The target is a protein-tyrosine-phosphatase from an unclassified member of Candidatus Omnitrophota.

Target sequence: MKTILFVCTGNSCRSVMAAELFKKILGDKLAKVHVLSAGVGTIVGMRASEYTLKVLQKDGIDAIDHRSTPVTKKLLEESDLVIVMERFHKHRILEIAPHVKDKVYLLREFQKAPDEIIEPEILDPIGRPLEVYERSVDLIKEGLKDLFSWIKKEGWI

Starting minibinder: RKERREILKAALDALYALLEEMQEEREERGEAGDLDDEEQEFMQRFPAFMHIVMKRYYKEIEKEEQ

Computed backbone of the complex, before any changes:
């Protein structure tokens, strides 16, 4: 069984959005792929932000039970694919576990030609208006479509 | 004067030390699960601060690799 780990800084906004939206995209195929999320600058037990919960609820997703998890070397090693929101997340991950380099990708660069990459990073919405969280959801959904196509092509599902 | 990279690294190290201390304290209390309301309020802003410091630090690292 393959494991996909979504990573942002706090594991309260972007990586929660990505993991929960991808689980919904997978549907019954969720039995074949573990979908996890973590943060490079957090501790165990933080709830998803209020606006994150609100925007996910619009997509029929209830993430009230989400609790943050710090990225660890073990978690990175146990994951088959590590998906980050910003380039500096990858830098931090490679300081923790340099050997995972070949499985770490920016969500919005996944399966895109260089001239197709517009807004390659998904910026932190924390502390910003709800509309910024909604924008983040839209950008994440675009990247998740490419990720889904890739794992289907690779026979993970 | 300290170089910008060294100042950002020291700040980042201090922020990680704080996170580790908070996590250890919660584990010692047997409360390693959910954050209480005060902890949640603090942690609402802390990752944003971590984000800014980390982003600036790794931007300096990228410059040196070029």
């Amino acid at each position: 069984m393959k494991t996909i780990l979504f990573v942002c800084t706090g594991n309260s906004c972007r990586s929660v959005m990505a993991a929960e939206l991808f689980k919904k995209i997978l549907g019954d195929k969720l039995a074949k792929v573990h979908v996890l999320s973590a943060g490079v600058g957090t501790i165990v037990g933080m709830r998803a932000s209020e606006y994150t919960l609100k925007v996910l609820q619009k997509d029929g997703i209830d993430a009230i039970d989400h609790r943050s998890t710090p990225v660890t070397k073990k978690l990175l090693e146990e994951s088959d694919l590590v998906i980050v929101m910003e380039r500096f997340h990858k830098h931090r991950i490679l300081e923790i576990a340099p050997h995972v380099k070949d499985k770490v990708y920016l969500l919005r660069e996944f399966q895109k030609a260089p001239d197709e990459i517009i807004e390659p990073e998904i910026l932190d919405p924390i502390g910003r208006p709800l509309e910024v969280y909604e924008r983040s959801v839209d950008l994440i959904k675009e990247g998740l479509k490419d990720l889904f196509s890739w794992i289907k092509k690779e026979g993970w599902i | 004067r300290k170089e910008r990279r060294e100042i950002l690294k020291a700040a980042l190290d201090a922020l990680y030390a704080l996170l580790e201390e908070m996590q250890e304290e919660r584990e010692e209390r047997g409360e390693a699960g959910d954050l209480d309301d005060e902890e949640q309020e603090f942690m609402q802003r802390f990752p944003a601060f971590m984000h800014i410091v980390m982003k600036r630090y790794y931007k300096e690292i990228e410059k040196e690799e070029q």

All structures and binding outcomes described here are computational predictions, and none has been measured.

## Step 1: positions 16 and 48

The first edits were Y to F at position 16 and A to G at position 48. From the binder's first helix, Y16 lay against the target's V40 and R92, hydrogen bonding to the V40 backbone and to R92; A48, in the second helix, only grazed target D124 and I126. Affinity was expected to stay about the same, so the starting design remained the parent. F16 lost the hydrogen bonds and the V40 contact but still leaned on R92, while binder H51 gained a hydrogen bond to target R14. The hydroxyl seemed dispensable, at least in this pairing.

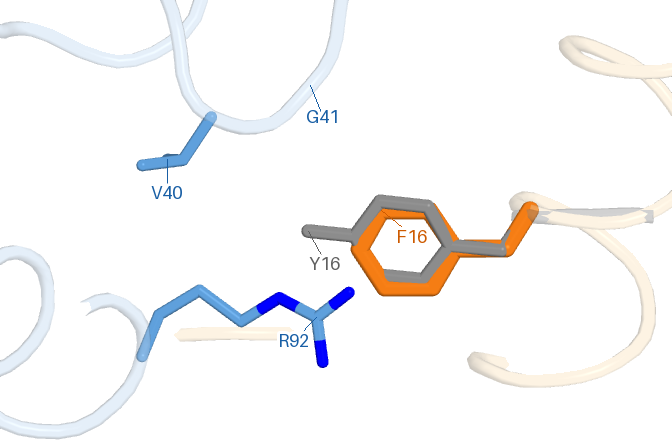
Y to F at position 16 beside V40, G41 and R92, with the old side chain gray, the new one orange and target residues blue. In every panel, a dashed line is a polar contact in that particular model; the discussion ignores those that don't recur across predictions.

## Step 2: positions 35 and 54

This step changed L to M at position 35 and M to R at position 54. The loop residue L35 touched the target's I43, G45 and M46, with a backbone hydrogen bond to G45; M54, in the second helix, met target V40, F88 and R92. The pair was expected to reduce affinity and was dropped. M35 preserved the loop contacts and added a backbone bond to target R47, but R54 reached only F88, and binder Y16 lost its hydrogen bonds. A positive charge near R92 was a plausible, though unisolated, cause.

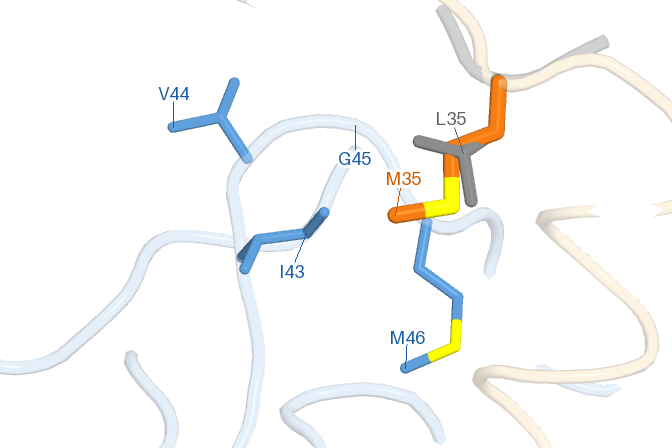
L to M at position 35, with target I43, V44, G45 and M46.

## Step 3: positions 23 and 54

Next came Q to E at position 23 and M to I at position 54. Q23, in the first helix, rested on target I43 and V44 and hydrogen bonded to the V44 backbone; M54 spanned target V40, F88 and R92. These edits were expected to reduce affinity, and the parent stayed. E23 made little contact, and I54 retained only F88. Glutamate lacks the amide donor of glutamine, and isoleucine the reach of methionine, so either could have contributed.

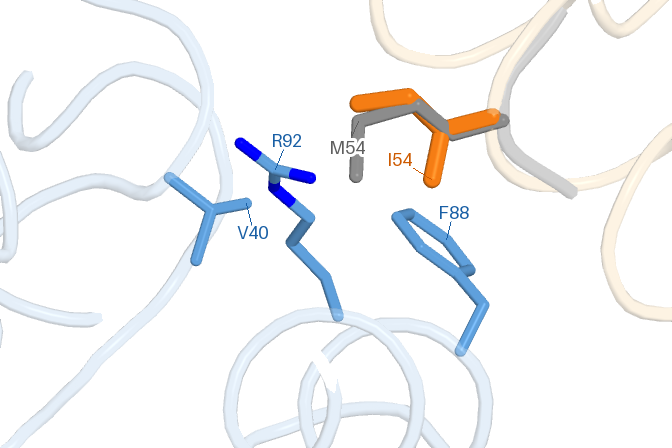
M to I at position 54, near target V40, F88 and R92.

## Step 4: positions 16 and 58

Two tyrosines were replaced, Y to L at position 16 and Y to E at position 58. Y16 engaged target V40 and R92, while Y58, in the second helix, covered target F88, H91, R92 and E95 and hydrogen bonded to E95. Reduced affinity was expected, and neither edit was kept. L16 hardly reached its partners, E58 held only F88, and binder E62 lost its hydrogen bond to target H91. The broad rings probably covered surface that smaller side chains could not.

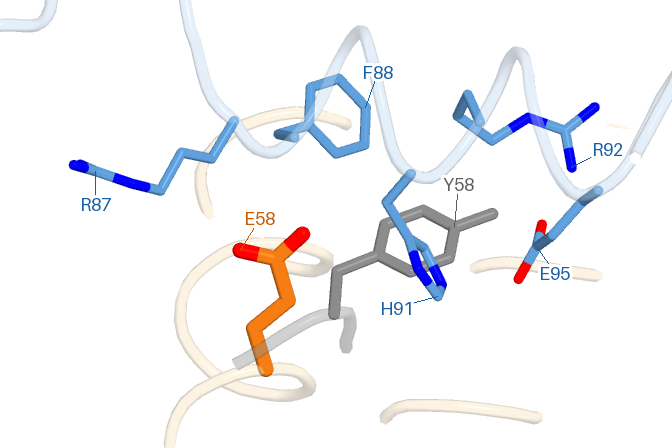
Y to E at position 58, with target R87, F88, H91, R92 and E95.

## Step 5: positions 43 and 57

The second helix received M to G at position 43 and Y to V at position 57. Binder M43 sat against the target's T42, I43 and M46, whereas Y57 merely brushed target E95. The variant was set aside, as it was expected to reduce affinity. G43 was left with a faint M46 contact, V57 had no persistent partner, and the salt bridges from binder D34 and D37 to target R67 and R47 disappeared. Lost hydrophobic contact may have been responsible, though both new residues also favor helices poorly.

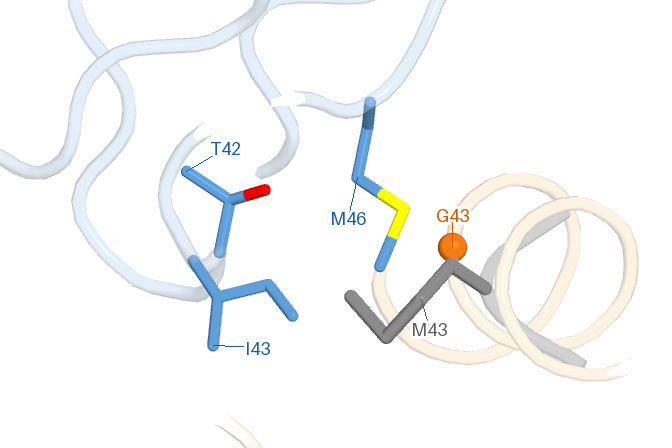
M to G at position 43, facing target T42, I43 and M46.

## Step 6: positions 16 and 26

In the first helix, the edits were Y to K at position 16 and R to F at position 26. Y16 had hydrogen bonded to target V40 and R92, and R26 to the backbone of target V44. Together the edits were expected to reduce affinity, so the parent stood. The variant could not be placed reliably on the target, leaving its contacts unknown. Lysine might have been repelled by R92, and phenylalanine could not donate a side-chain hydrogen bond.

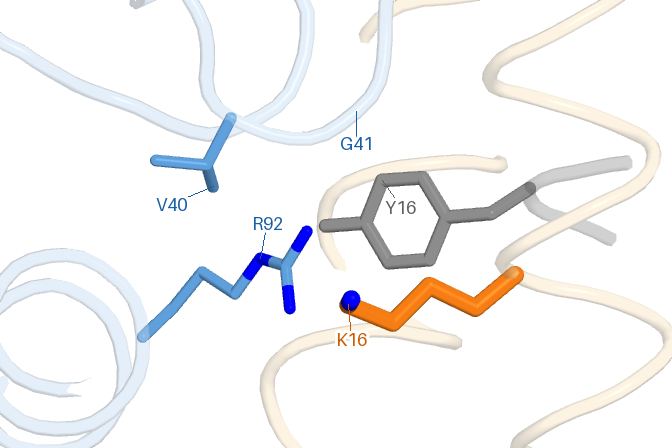
Y to K at position 16, overlaid on the parent's pose near target V40, G41 and R92.

## Step 7: positions 54 and 55

This step combined M to K at position 54 with K to H at position 55. M54 touched target V40, F88 and R92; K55 lay along F88 and formed a salt bridge with target E86. The expectation was reduced affinity, and both were discarded. The binder settled differently: K54 took over the E86 bridge, H55 had no lasting contact, and Y16 traded V40 for F88. As with the other replacements of M54, contact with V40 and R92 was lost, suggesting that a long, uncharged chain suited this site.

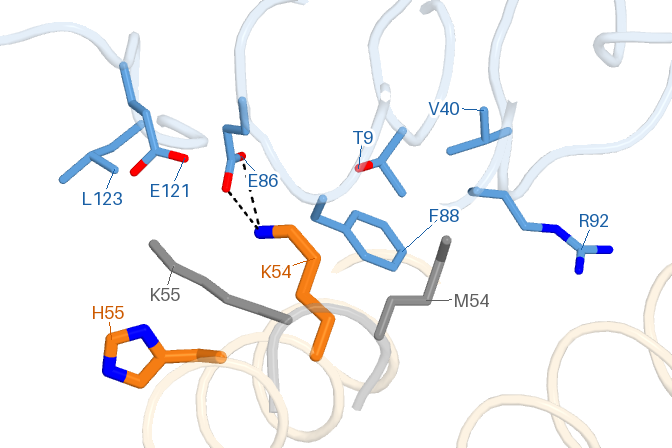
M to K at position 54 and K to H at position 55, with target V40, E86, F88 and R92 among the residues drawn.

## Step 8: position 65

Near the binder's C-terminus, the edit was E to P at position 65, where glutamate had only skimmed target H91. No real change in affinity was expected, and the parent was retained. P65 had no consistent target contact. Proline disrupts helices, but so near the end it probably had little to disturb.

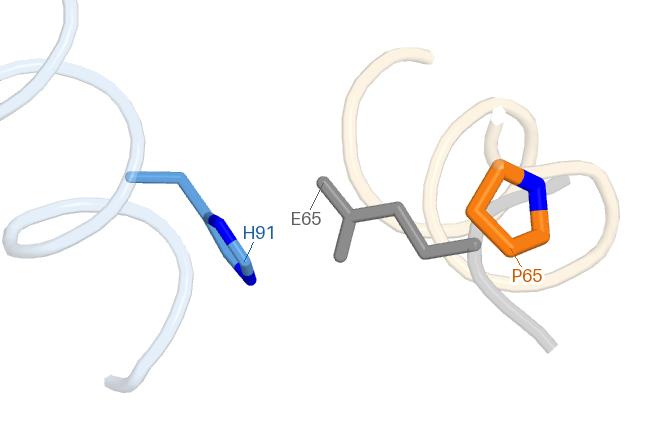
E to P at position 65, near target H91.

## Step 9: position 40

Q to M at position 40 replaced a second-helix residue that lay against target R47 and hydrogen bonded to its backbone. Affinity was expected to hold roughly level, and the edit was not adopted. M40 scarcely met R47, and binder D37 lost its salt bridge to that residue. These polar contacts apparently contributed little.

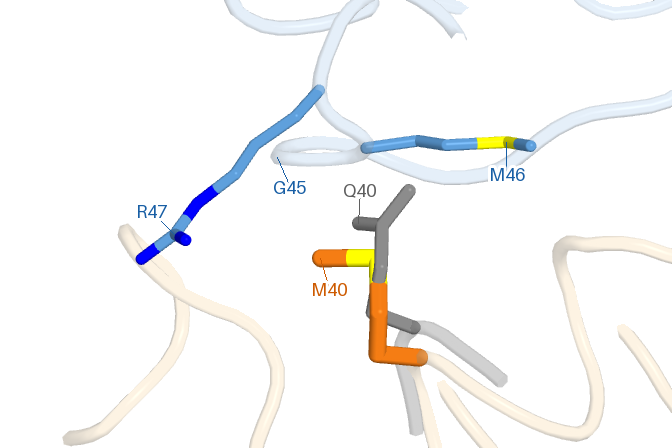
Q to M at position 40, with target G45, M46 and R47.

## Step 10: positions 19 and 51

The edits were L to Q at position 19 and H to N at position 51. L19, in the first helix, covered target G41, T42 and I43; H51, in the second, hydrogen bonded to target E86 and touched F88 and D124. The pair was expected to leave affinity essentially unchanged and was not kept. Q19 bonded to the T42 backbone but gave up I43, and binder Y16 lost hold of target V40. N51 formed hydrogen bonds to target T9 and R14.

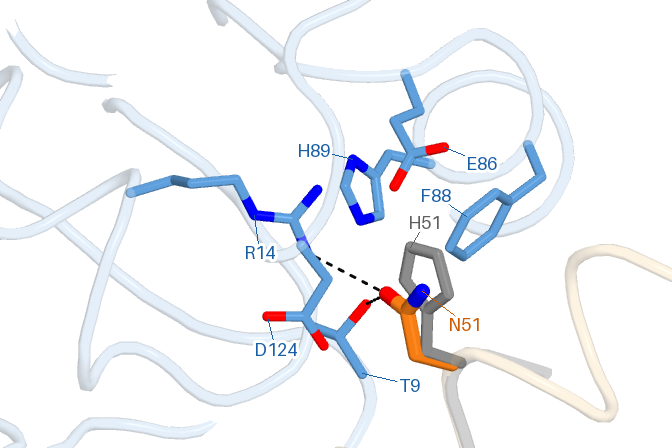
H to N at position 51, among target T9, R14, E86, F88, H89 and D124.

## Step 11: position 51

H to N at position 51 was then made alone, again replacing the histidine that met target E86, F88 and D124. It was expected to enhance affinity greatly, and this design became the parent. N51 hydrogen bonded to target T9 and D124 while nestling against T9 and F88. The compact amide, both donor and acceptor, probably fitted this polar site better than the ring. By comparison, glutamine at position 19 appeared to have cancelled the benefit in step 10.

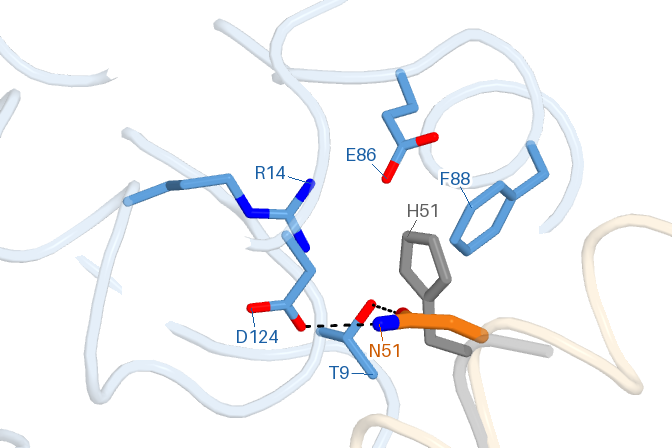
H to N at position 51, with target T9, R14, E86, F88 and D124.

## Step 12: position 35

On the new parent, L to V at position 35 shortened the loop residue that touched target I43, G45 and M46. Much the same affinity was expected, so leucine stayed. V35 retained only M46 and lost the backbone bond to G45, which suggested that the loop's exact grip was not critical.

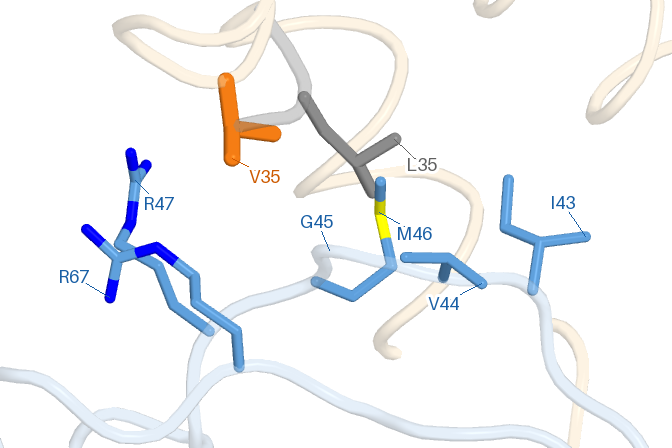
L to V at position 35, beside target residues I43 to R47 and R67.

## Step 13: position 37

The edit was D to Y at position 37, early in the second helix, where aspartate now made only glancing contact with target R47. It was expected to make little difference to affinity and was not carried forward. Y37 found no stable partner, and although nearby contacts rearranged, the position seemed peripheral.

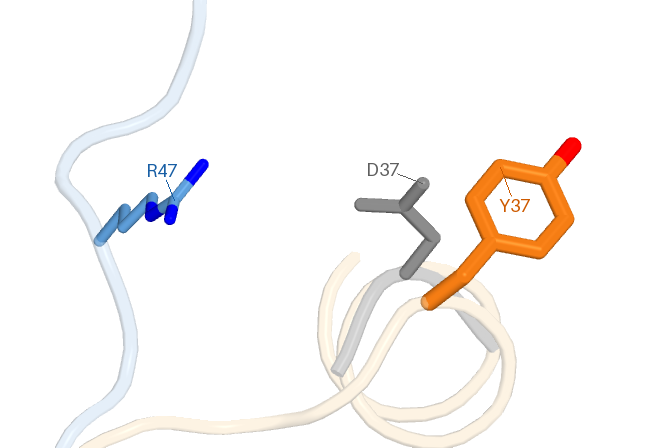
D to Y at position 37, near target R47.

## Step 14: positions 35 and 43

This step paired L to F at position 35 with M to L at position 43. Binder L35 touched target I43, G45 and M46, and binder M43 touched target T42, I43 and M46. The combination was expected to enhance affinity and became the parent, with N51 retained. F35 and L43 both pressed against I43, and L43 also against M46. Binder Q44 gained contact with M46 and a hydrogen bond to the target's R47 backbone, and R26 bonded to the V44 backbone. A snugger hydrophobic fit around I43 was plausible, but neither edit could be credited alone.

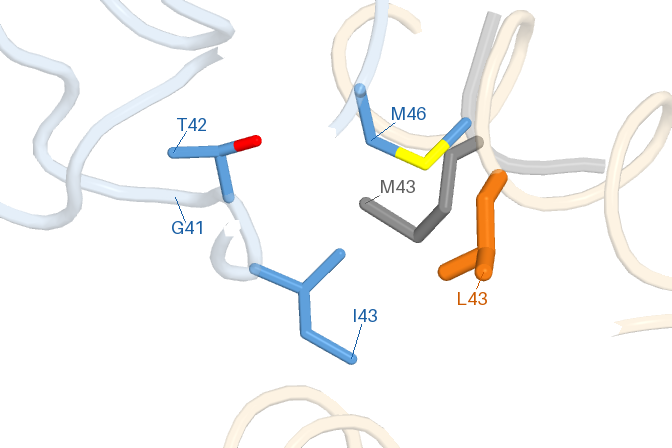
M to L at position 43, with target G41, T42, I43 and M46.

## Step 15: position 26

R to Y at position 26 replaced the arginine that hydrogen bonded to the backbone of target V44. This was expected to reduce affinity, so arginine stayed. Y26 lay on target I43 and bonded to the G45 backbone, but binder F35 lost I43 and binder M50 lost target T9. The new ring may have competed with F35 for the same surface.

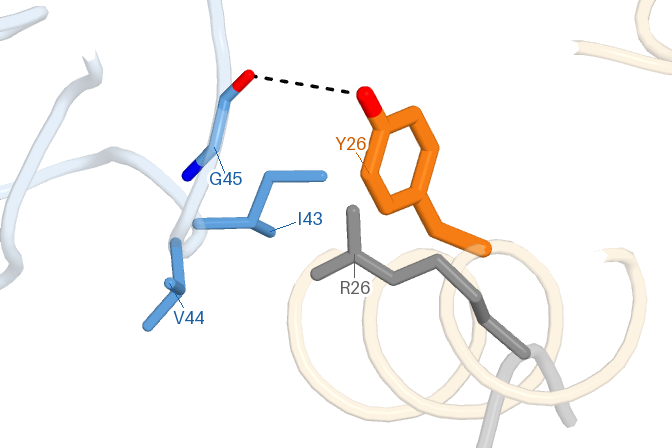
R to Y at position 26, beside target I43, V44 and G45.

## Step 16: position 55

K to R at position 55 altered the residue that bridged to target E86 and lay along F88. With no appreciable change in affinity expected, the parent was kept. R55 preserved both interactions, so either long, positive side chain seemed adequate.

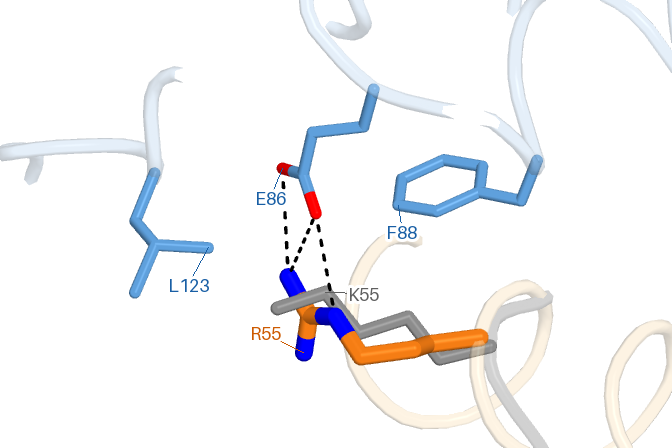
K to R at position 55, with target E86, F88 and L123.

## Step 17: position 50

The edit was M to I at position 50, where methionine reached from the second helix to target T9 and G41. A large reduction in affinity was expected, and the edit was rejected. I50 touched the same residues, but neighboring N51 exchanged its hydrogen bond to target D124 for one to R14. Branching near the backbone may have disturbed the local fit, although the contacts hardly accounted for so large an effect.

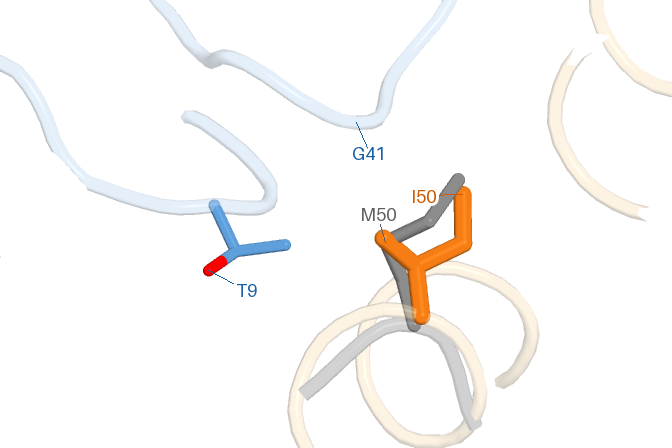
M to I at position 50, against target T9 and G41.

## Step 18: position 57

Y to W at position 57 enlarged a residue that only brushed target E95. Tryptophan was expected to reduce affinity sharply and was not kept. W57 remained just as marginal at the interface, while binder M50 lost target T9. The contacts did not explain the size of the drop; the larger ring might have upset the binder's own packing.

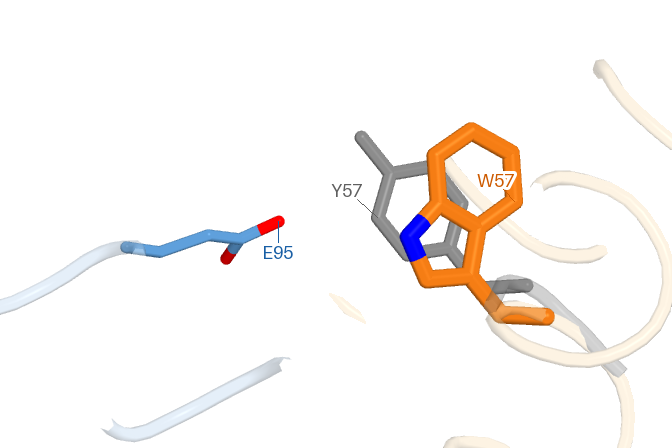
Y to W at position 57, near target E95.

## Step 19: positions 26 and 58

R to Y at position 26 was combined with Y to F at position 58. R26 had hydrogen bonded to the target's V44 backbone, and Y58 to target E95 while also covering F88, H91 and R92. The pair was expected to reduce affinity substantially, and the parent remained. F58 covered the same surface without the hydrogen bond. Y26 touched target I43 and G45, while binder F35 and L43 both lost I43. The drop exceeded that in step 15, suggesting that the Y58 hydroxyl mattered, at least alongside Y26.

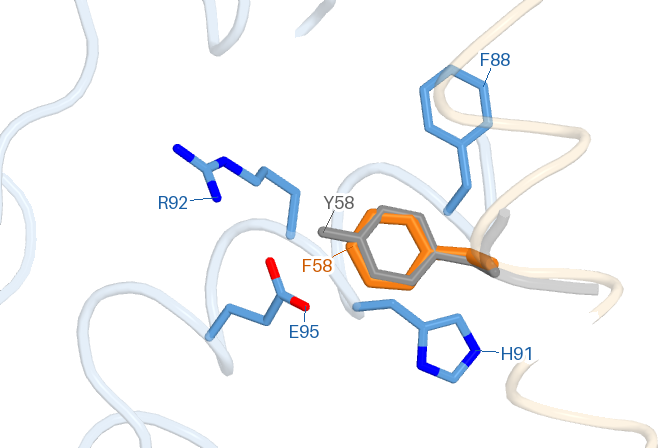
Y to F at position 58, with target F88, H91, R92 and E95.

## What this target wants

The best design came from step 14 and carried F35, L43 and N51. It was expected to enhance affinity greatly over the start, with a confidently modelled interface.

Final sequence: RKERREILKAALDALYALLEEMQEEREERGEAGDFDDEEQEFLQRFPAFMNIVMKRYYKEIEKEEQ

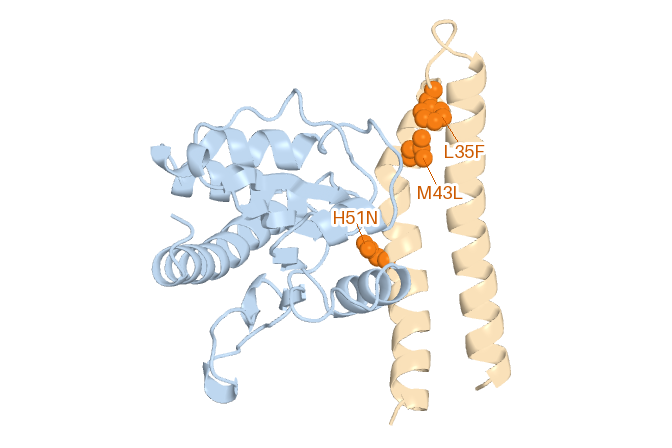
The final complex, with the target pale blue, the binder pale orange and side chains that differ from the start as orange spheres.

The predictions favored a small, neutral amide at binder position 51, hydrogen bonding to target T9 and D124, the clearest gain from a single edit. Beside it they favored flexible, unbranched M50 against target T9 and G41. Along the target loop from G41 to M46, they preferred hydrophobic binder residues, L19 and the F35 and L43 pair, with R26 bonding to the V44 backbone.

Around target V40, F88 and R92, the favored binder had an aromatic ring at 16, methionine at 54 and tyrosine at 58, whose hydroxyl reached target E95, though this evidence came from paired edits. Either lysine or arginine at 55 suited target E86. Binder positions 37, 40 and 65 tolerated the edits tried.

The predictions argued against isoleucine at 50, tryptophan at 57 and tyrosine at 26. Less directly, they disfavored glutamine at 19, glycine at 43, and charged or shorter aliphatic side chains at 16, 54 and 58.